# Substitutions in a minibinder against a cyanovirin-N domain protein

The starting design was a 93-residue minibinder that laid its first strand along a strand of its target, a cyanovirin-N domain-containing protein from Sordariaceae. All structures and binding changes described here were computed, and none was checked by experiment.

Target sequence: MEILPRLLFAALLFWGAVHGLVIEPVGGLDSVEPTGHNETAFGGCTRWYMTPGTHPLDMDFLAECQTEDGSYLKSRQYLGQCIANVDGYLIMQDNGWFGNTCGDCWLSPDPKGKLGMFTWLHCSCYDGEKWGDTYINLDGIISNFHGLLSCLGHVAVPA

Starting binder sequence: LKVKLLSPDEVNELIDRLSAEGPGLVFALNEDGKTMYGIYSKALHEVVFLFQDEDGEFYLVAEIDADDFEGDPEDWDDIFDKAEELFREVLAL

A model of the two together, with the target as the first chain:
Amino acid sequence: MEILPRLLFAALLFWGAVHGLVIEPVGGLDSVEPTGHNETAFGGCTRWYMTPGTHPLDMDFLAECQTEDGSYLKSRQYLGQCIANVDGYLIMQDNGWFGNTCGDCWLSPDPKGKLGMFTWLHCSCYDGEKWGDTYINLDGIISNFHGLLSCLGHVAVPA
Amino acid sequence: LKVKLLSPDEVNELIDRLSAEGPGLVFALNEDGKTMYGIYSKALHEVVFLFQDEDGEFYLVAEIDADDFEGDPEDWDDIFDKAEELFREVLAL
Repeated sequence: MEILPRLLFAALLFWGAVHGLVIEPVGGLDSVEPTGHNETAFGGCTRWYMTPGTHPLDMDFLAECQTEDGSYLKSRQYLGQCIANVDGYLIMQDNGWFGNTCGDCWLSPDPKGKLGMFTWLHCSCYDGEKWGDTYINLDGIISNFHGLLSCLGHVAVPA
Repeated sequence: LKVKLLSPDEVNELIDRLSAEGPGLVFALNEDGKTMYGIYSKALHEVVFLFQDEDGEFYLVAEIDADDFEGDPEDWDDIFDKAEELFREVLAL
């Protein structure tokens, strides 16, 4: 029986997993769901896009994000610093380098058909046997840190 | 400038069409809870501009042949300039 599914990594990152048996209200998924408008880190940024990185291991995300005084900074985030492919599923994971086993990545609305901002990363990822479609909401992963993109403590480089 | 309100099904069908032969390249221009998306389909050789208002409704703004841009669409500069032009026009409606 699959007792510890592939998503437990995300749950453990939110604390309260002292012994792995403590089931906190794991709002680990509530912070990743879009609200259908620009109230997120993406709402504070503009001119965002993905471009194929020159590095074969990831896709880069670029945006101009608002500082506290209302000015904008442009930065580039290496998404491989924060996302992994685990058995064909994208998950938030430090230095996961999903680009090793994923391709055909782009941004889309909510894959469940509830339209919101185009903040969902959609890739074809290898699960060890076949390639399949998988999604993760970047809105719950990427934040604005004083005008620079940030994910899991990796502050993006100025672009 | 005329825009067409799209249902959620029409948006999903549009996205499916634009990405059917490989990933579309998506960029966004966001201001005050309103977003202009540009979706470049290399296979269809076109850029589609899709506006989302602050209530989450989508409007088809333009479908532009990629040949109408001076630069490479993957360079983004010309597409961003067009997105800003269309964005201002939509906000003036």

At the center of the interface, binder Ala28 made backbone hydrogen bonds with target Arg47 and Trp48. The binder's first helix and several of its strand residues covered a hydrophobic patch that included target Trp106, Leu115 and Phe118. Its second helix lay against target Tyr49 and Arg47, with binder Glu84 forming a salt bridge to the arginine. Each variant was compared with the baseline, meaning the best design up to that point.

## Pro23 to Arg and Gly24 to Val

With Pro23 changed to Arg and Gly24 to Val, predicted recognition of the target was about equal to that of the starting design. In this binder loop, Arg23 touched target Asp104 and Trp106 as proline had, while Val24 rested on Trp106, which glycine had only grazed. The added contact brought no net benefit, and neither substitution was kept.

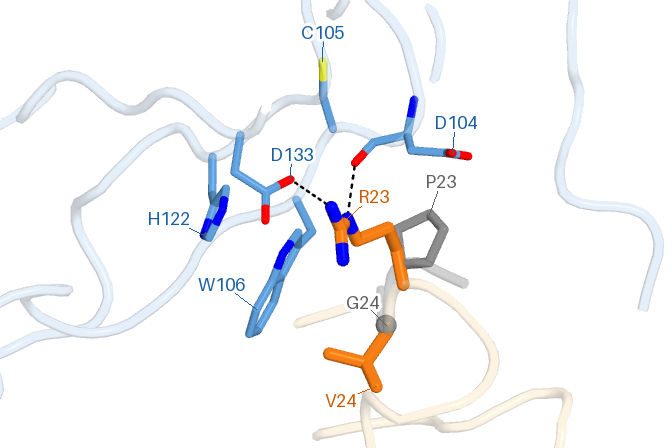
Pro23 to Arg and Gly24 to Val near target Asp104 and Trp106, with old side chains in gray, new ones in orange and target residues in blue. Here and below, any dashes link polar atoms that lie close in one sampled model; the text goes by what most predictions agree on, which may be fewer bonds.

## Trp76 to Pro

The Trp76 to Pro variant had greatly increased predicted affinity relative to the baseline. Both residues, in the binder's second helix, lay against target Tyr49, and elsewhere binder Leu50 gained contact with target Phe118. The compact proline ring may have let the binder settle more comfortably than the bulky indole did. This variant became the baseline.

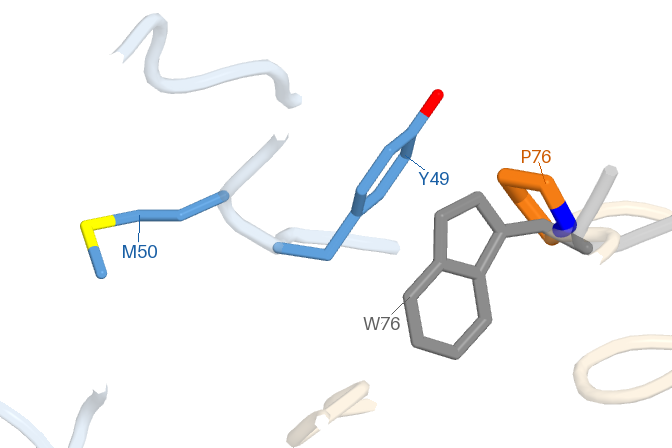
Trp76 to Pro, with target Tyr49 and Met50.

## Leu50 to Phe

Leu50 to Phe, in the binder's third strand, sent predicted binding down. Leucine had touched target Phe118, whereas phenylalanine found no stable partner. Binder Tyr37 also lost its hydrogen bond to Phe118, binder Phe58 left that same residue, and binder Ile15 left target Trp106. The larger ring probably disturbed its neighbors, and Leu50 was retained.

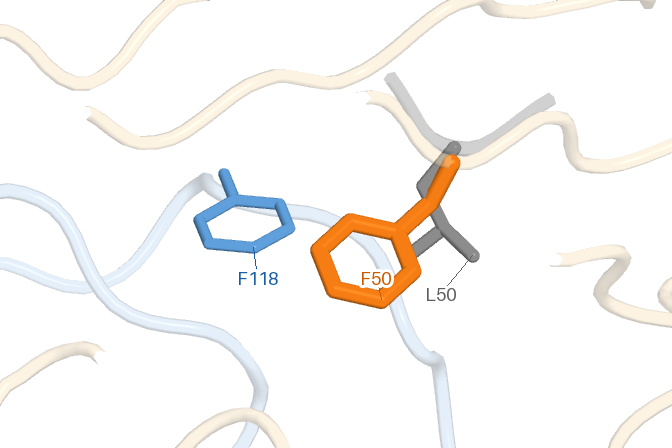
Leu50 to Phe, with target Phe118.

## Phe27 to Leu

In the Phe27 to Leu variant, modelled recognition was poorer than in the baseline. This first-strand position contacted target Tyr49 with either side chain, so no missing contact explained the decline. An aromatic ring may offer tyrosine a broader, flatter surface than a branched aliphatic group can. Phe27 stayed.

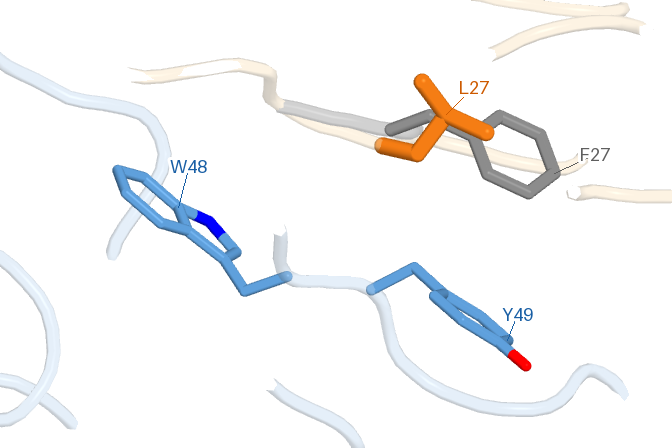
Phe27 to Leu beside target Trp48 and Tyr49.

## Tyr37 to Leu

Changing Tyr37 to Leu in the binder's second strand decreased predicted affinity. Tyrosine had touched target Trp48 and Phe118 and hydrogen-bonded to the Phe118 backbone. Leucine, shorter and lacking a hydroxyl, kept only the nonpolar contact with Phe118. A new contact between binder Asn30 and target Trp48 apparently did not compensate, and the substitution was dropped.

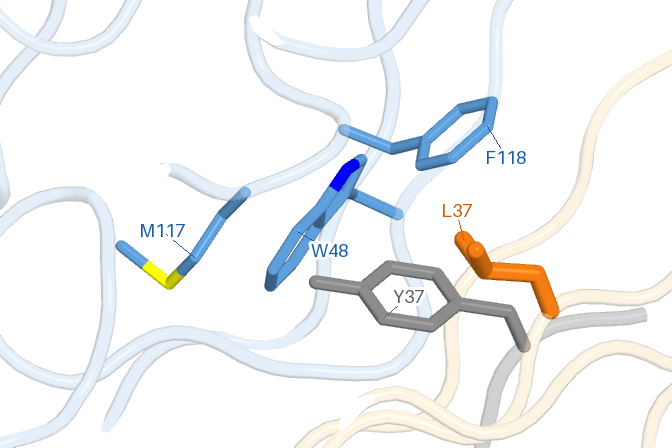
Tyr37 to Leu, with target Trp48, Met117 and Phe118.

## Val11 to Phe and Asn30 to Ala

Val11 to Phe together with Asn30 to Ala moved predicted binding up from the baseline. In the first helix, valine had reached only target Leu115, while phenylalanine also reached Pro109 and Phe118. In the first strand, Ala30 preserved the packing and backbone hydrogen bond with target Thr46 and added contact with Trp48.

Binder Ile15 and Leu50 lost their respective contacts with target Trp106 and Phe118, but the new hydrophobic packing plausibly outweighed this. Neither substitution was tested alone, so the gain belonged to the pair. Both joined Pro76 in the new baseline.

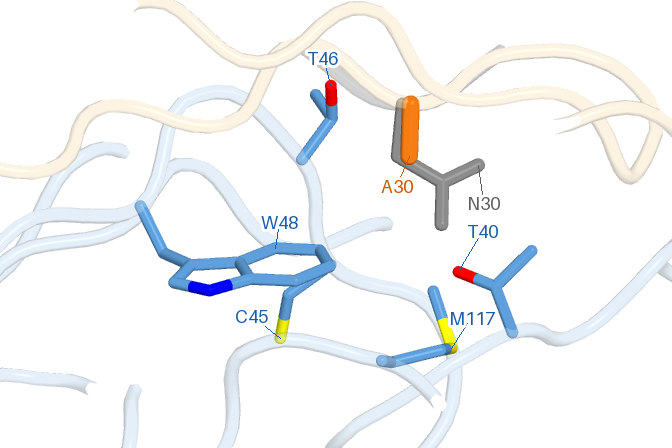
Asn30 to Ala, with target Cys45, Thr46 and Trp48.

## Phe80 to His

In the Phe80 to His variant, computed recognition was poorer than in the new baseline. From the second helix, phenylalanine had spanned target Arg47 and Tyr49. Histidine stayed against Arg47 and hydrogen-bonded to it but gave up Tyr49. A polar bond that competes with water may have been worth less than the aromatic packing it replaced. Phe80 was kept.

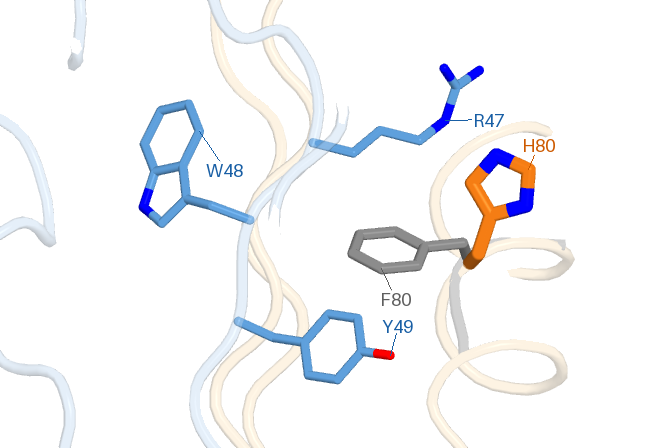
Phe80 to His beside target Arg47 and Tyr49.

## Pro76 to Phe

The Pro76 to Phe variant had sharply decreased predicted affinity and was set aside. Phenylalanine still touched target Tyr49, so the contacts alone did not account for the loss. With both tryptophan and phenylalanine faring far worse than proline, this second-helix position seemed to favor a compact side chain, proline's restricted backbone, or both.

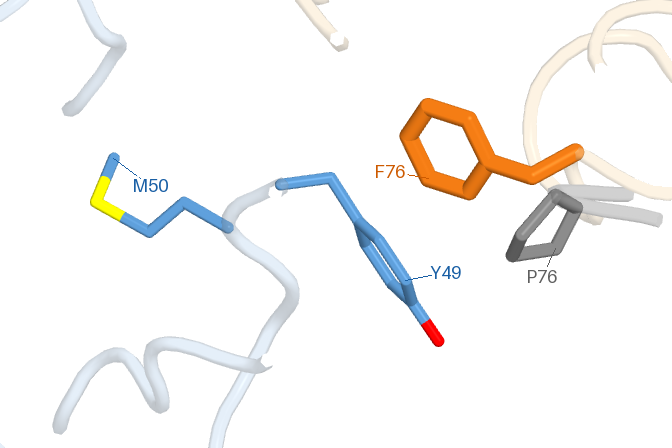
Pro76 to Phe, with target Tyr49 and Met50.

## Phe80 to Val

Phe80 to Val brought modelled binding down against the baseline. Valine only brushed target Arg47 and no longer reached Tyr49, although binder Leu25 picked up contact with Tyr49 and binder Phe27 with Arg47. Like histidine, valine failed to span both target side chains, suggesting that this was the value of Phe80, which remained.

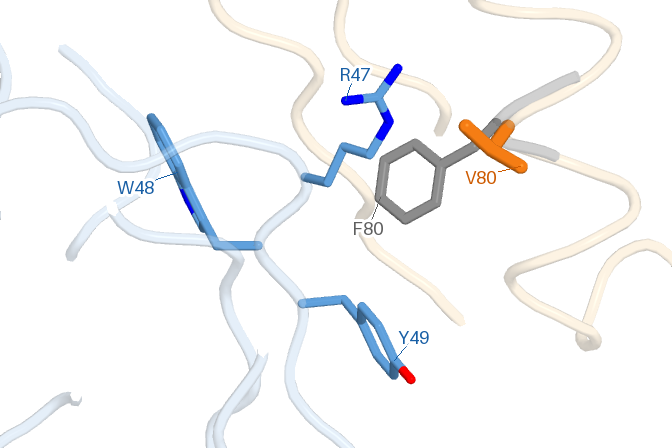
Phe80 to Val beside target Arg47 and Tyr49.

## Pro8 to Leu

With Pro8 changed to Leu in the first helix, predicted recognition was about the same as in the baseline. Leucine turned a glancing contact with target Leu115 into a fuller one, and binder Asn12 gained packing and a hydrogen bond at the backbone of target Gly113. These additions along a target loop gave no evident advantage, and Pro8 stayed.

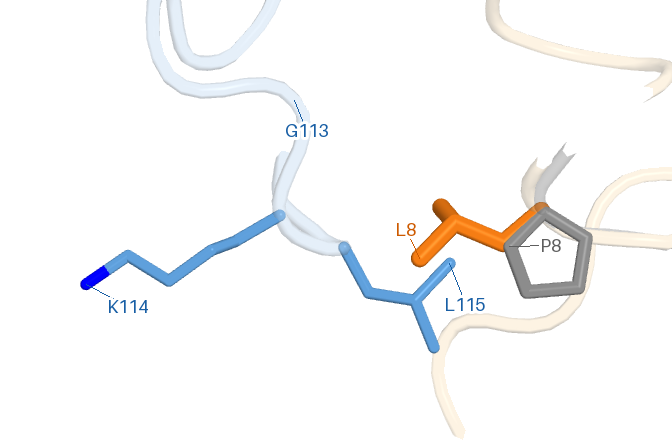
Pro8 to Leu, with target Gly113, Lys114 and Leu115.

## Gln52 to Ser

The Gln52 to Ser variant roughly matched the baseline in predicted affinity. From the third strand, glutamine had skimmed target Gly116 and Met117, while serine hydrogen-bonded to target Asn38. Binder Asn12 also bonded to the backbone of target Gly113, and binder Leu50 regained target Phe118. The new polar bonds may have merely replaced bonds to water. The substitution was not carried forward.

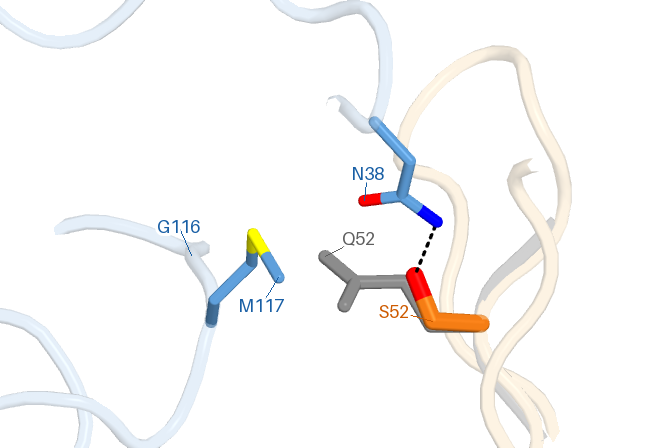
Gln52 to Ser, with target Asn38, Gly116 and Met117.

## Gly24 to Pro and Phe27 to Tyr

Gly24 to Pro with Phe27 to Tyr left computed binding essentially flat. Pro24 in the binder loop made fuller contact with target Trp106, and Tyr27 lay against target Tyr49 as phenylalanine had. This was consistent with an aromatic preference at position 27, although the two effects could have offset each other. The baseline was unchanged.

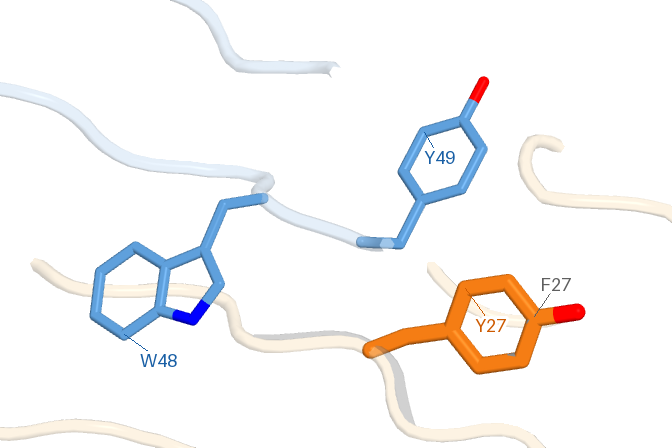
Phe27 to Tyr beside target Trp48 and Tyr49.

## Ala28 to Val and Leu29 to Lys

In the variant combining Ala28 to Val and Leu29 to Lys, predicted recognition was poorer than in the baseline. Val28 kept the strand pairing and the contact with target Trp48, but Lys29 only grazed target Thr46 and Arg47, where leucine had rested on Arg47. Binder Ala30 lost its packing on Thr46, and binder Tyr37 its hydrogen bond to target Phe118. Added bulk at position 28 or a positive charge beside the arginine could have been responsible. Neither substitution was kept.

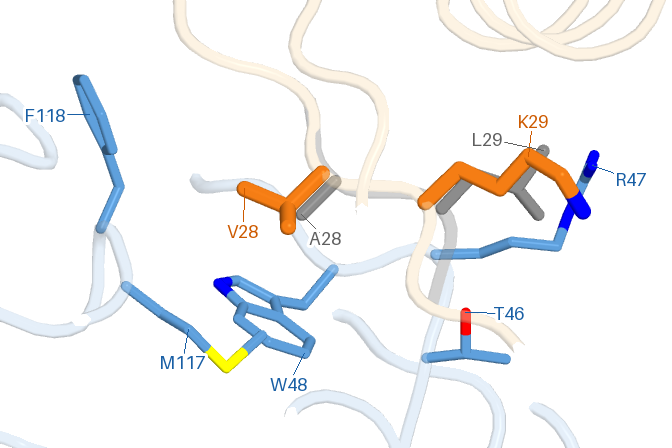
Ala28 to Val and Leu29 to Lys, with target Thr46, Arg47, Trp48 and Phe118.

## Gly33 to Thr

Changing Gly33 to Thr gave an expected affinity close to that of the baseline. Neither residue in this binder loop made lasting contact with the target, which probably explained the indifference. Gly33 was retained.

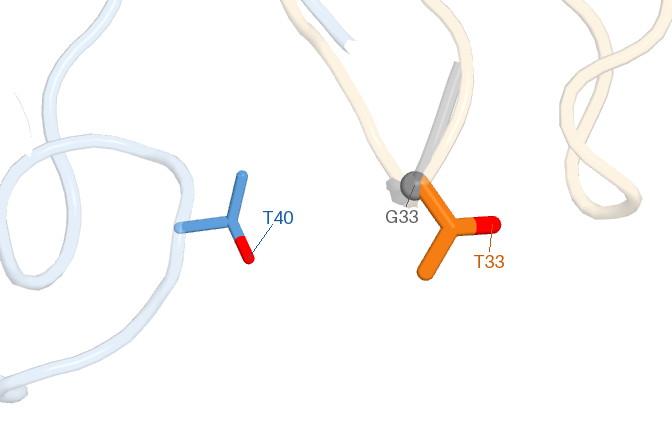
Gly33 to Thr, with target Thr40.

## Ser19 to Ala and Ala28 to Ile

Ser19 to Ala with Ala28 to Ile took predicted binding down. In the first helix, Ala19 touched target Trp106 as serine had. Ile28 kept alanine's contacts and also reached target Phe118, yet binder Ala30 again lost its packing on target Thr46, and binder Tyr37 its bond to Phe118. The repeated pattern suggested crowding at position 28, though an effect of Ala19 could not be excluded. The pair was dropped.

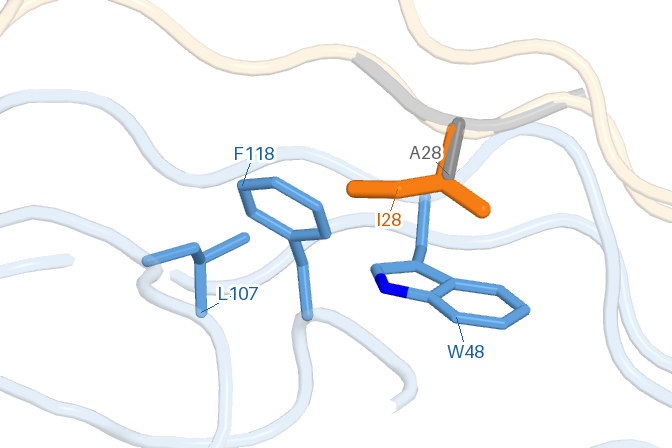
Ala28 to Ile, with target Trp48, Leu107 and Phe118.

## Ala28 to Trp

In the Ala28 to Trp variant, modelled recognition was far poorer than in the baseline. The strand pairing survived, and the indole touched target Phe42, Met117 and Thr119 as well as Trp48. However, binder Ala30 no longer packed against target Thr46 or Trp48, and binder Tyr37 lost its bond to target Phe118. This substitution isolated position 28, where a large side chain apparently made its own contacts at its neighbors' expense. Ala28 stayed.

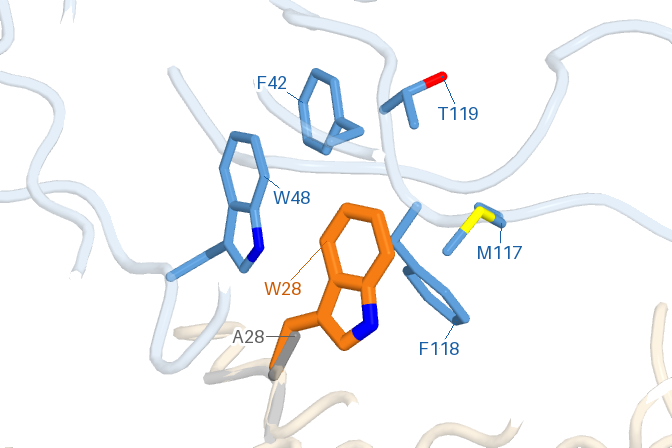
Ala28 to Trp among target Phe42, Trp48, Met117 and Thr119.

## Pro23 to Tyr and Ala28 to Tyr

Combining Pro23 to Tyr with Ala28 to Tyr greatly decreased predicted affinity. The binder shifted on the target, with Tyr23 meeting target Pro52 in place of Asp104 and Trp106. Tyr28 hydrogen-bonded to the backbone of target Glu39, and its own backbone bonded to target Thr46 and Arg47 but no longer to Trp48. Binder Val26 lost target Trp106, and binder Ala30 lost Thr46. Bulk at position 28 was again a plausible cause, although Tyr23 may have contributed. Neither substitution was kept.

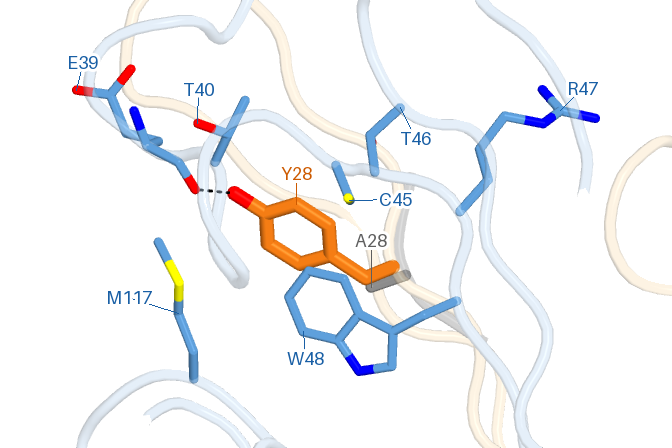
Ala28 to Tyr, with the old binder laid onto the new pose, near target Glu39, Thr46, Arg47 and Trp48.

## The final design

The best design carried Trp76 to Pro, Val11 to Phe and Asn30 to Ala. It was predicted to bind far better than the starting design, and its interface was modelled with confidence.

Final binder sequence: LKVKLLSPDEFNELIDRLSAEGPGLVFALAEDGKTMYGIYSKALHEVVFLFQDEDGEFYLVAEIDADDFEGDPEDPDDIFDKAEELFREVLAL

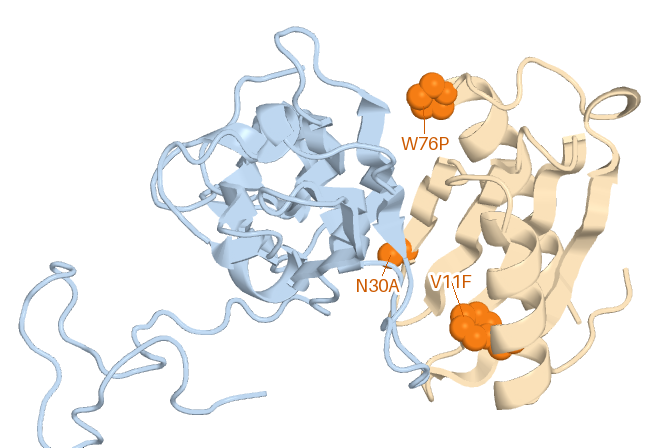
The final complex, with the target in pale blue, the binder in pale orange and the side chains that differ from the start as orange spheres.

## What this target wants from a binder

The predictions favored a binder strand held closely against target Thr46 to Trp48 by backbone hydrogen bonds, with small alanines at binder positions 28 and 30. Beside it, binder Phe11, Ile15, Val26, Ile39 and Phe58 made a hydrophobic cover for target Phe118, and binder Tyr37 supplied both a ring and a hydrogen bond to that residue's backbone. Phe11 and Ala30 were supported only as a pair. Around target Arg47 and Tyr49, the favored arrangement was an aromatic ring at binder position 27, proline at 76 and phenylalanine at 80, alongside the Glu84 salt bridge, which was never varied.

The predictions disfavored large aromatics at binder positions 28 and 76 most strongly, and every variant that enlarged Ala28 fared worse. They also argued against phenylalanine at 50, leucine at 27 or 37, and histidine or valine at 80. Variants with extra contacts at positions 8, 24 and 52 made little difference, so preserving the close central fit appeared to matter more than adding contacts around it.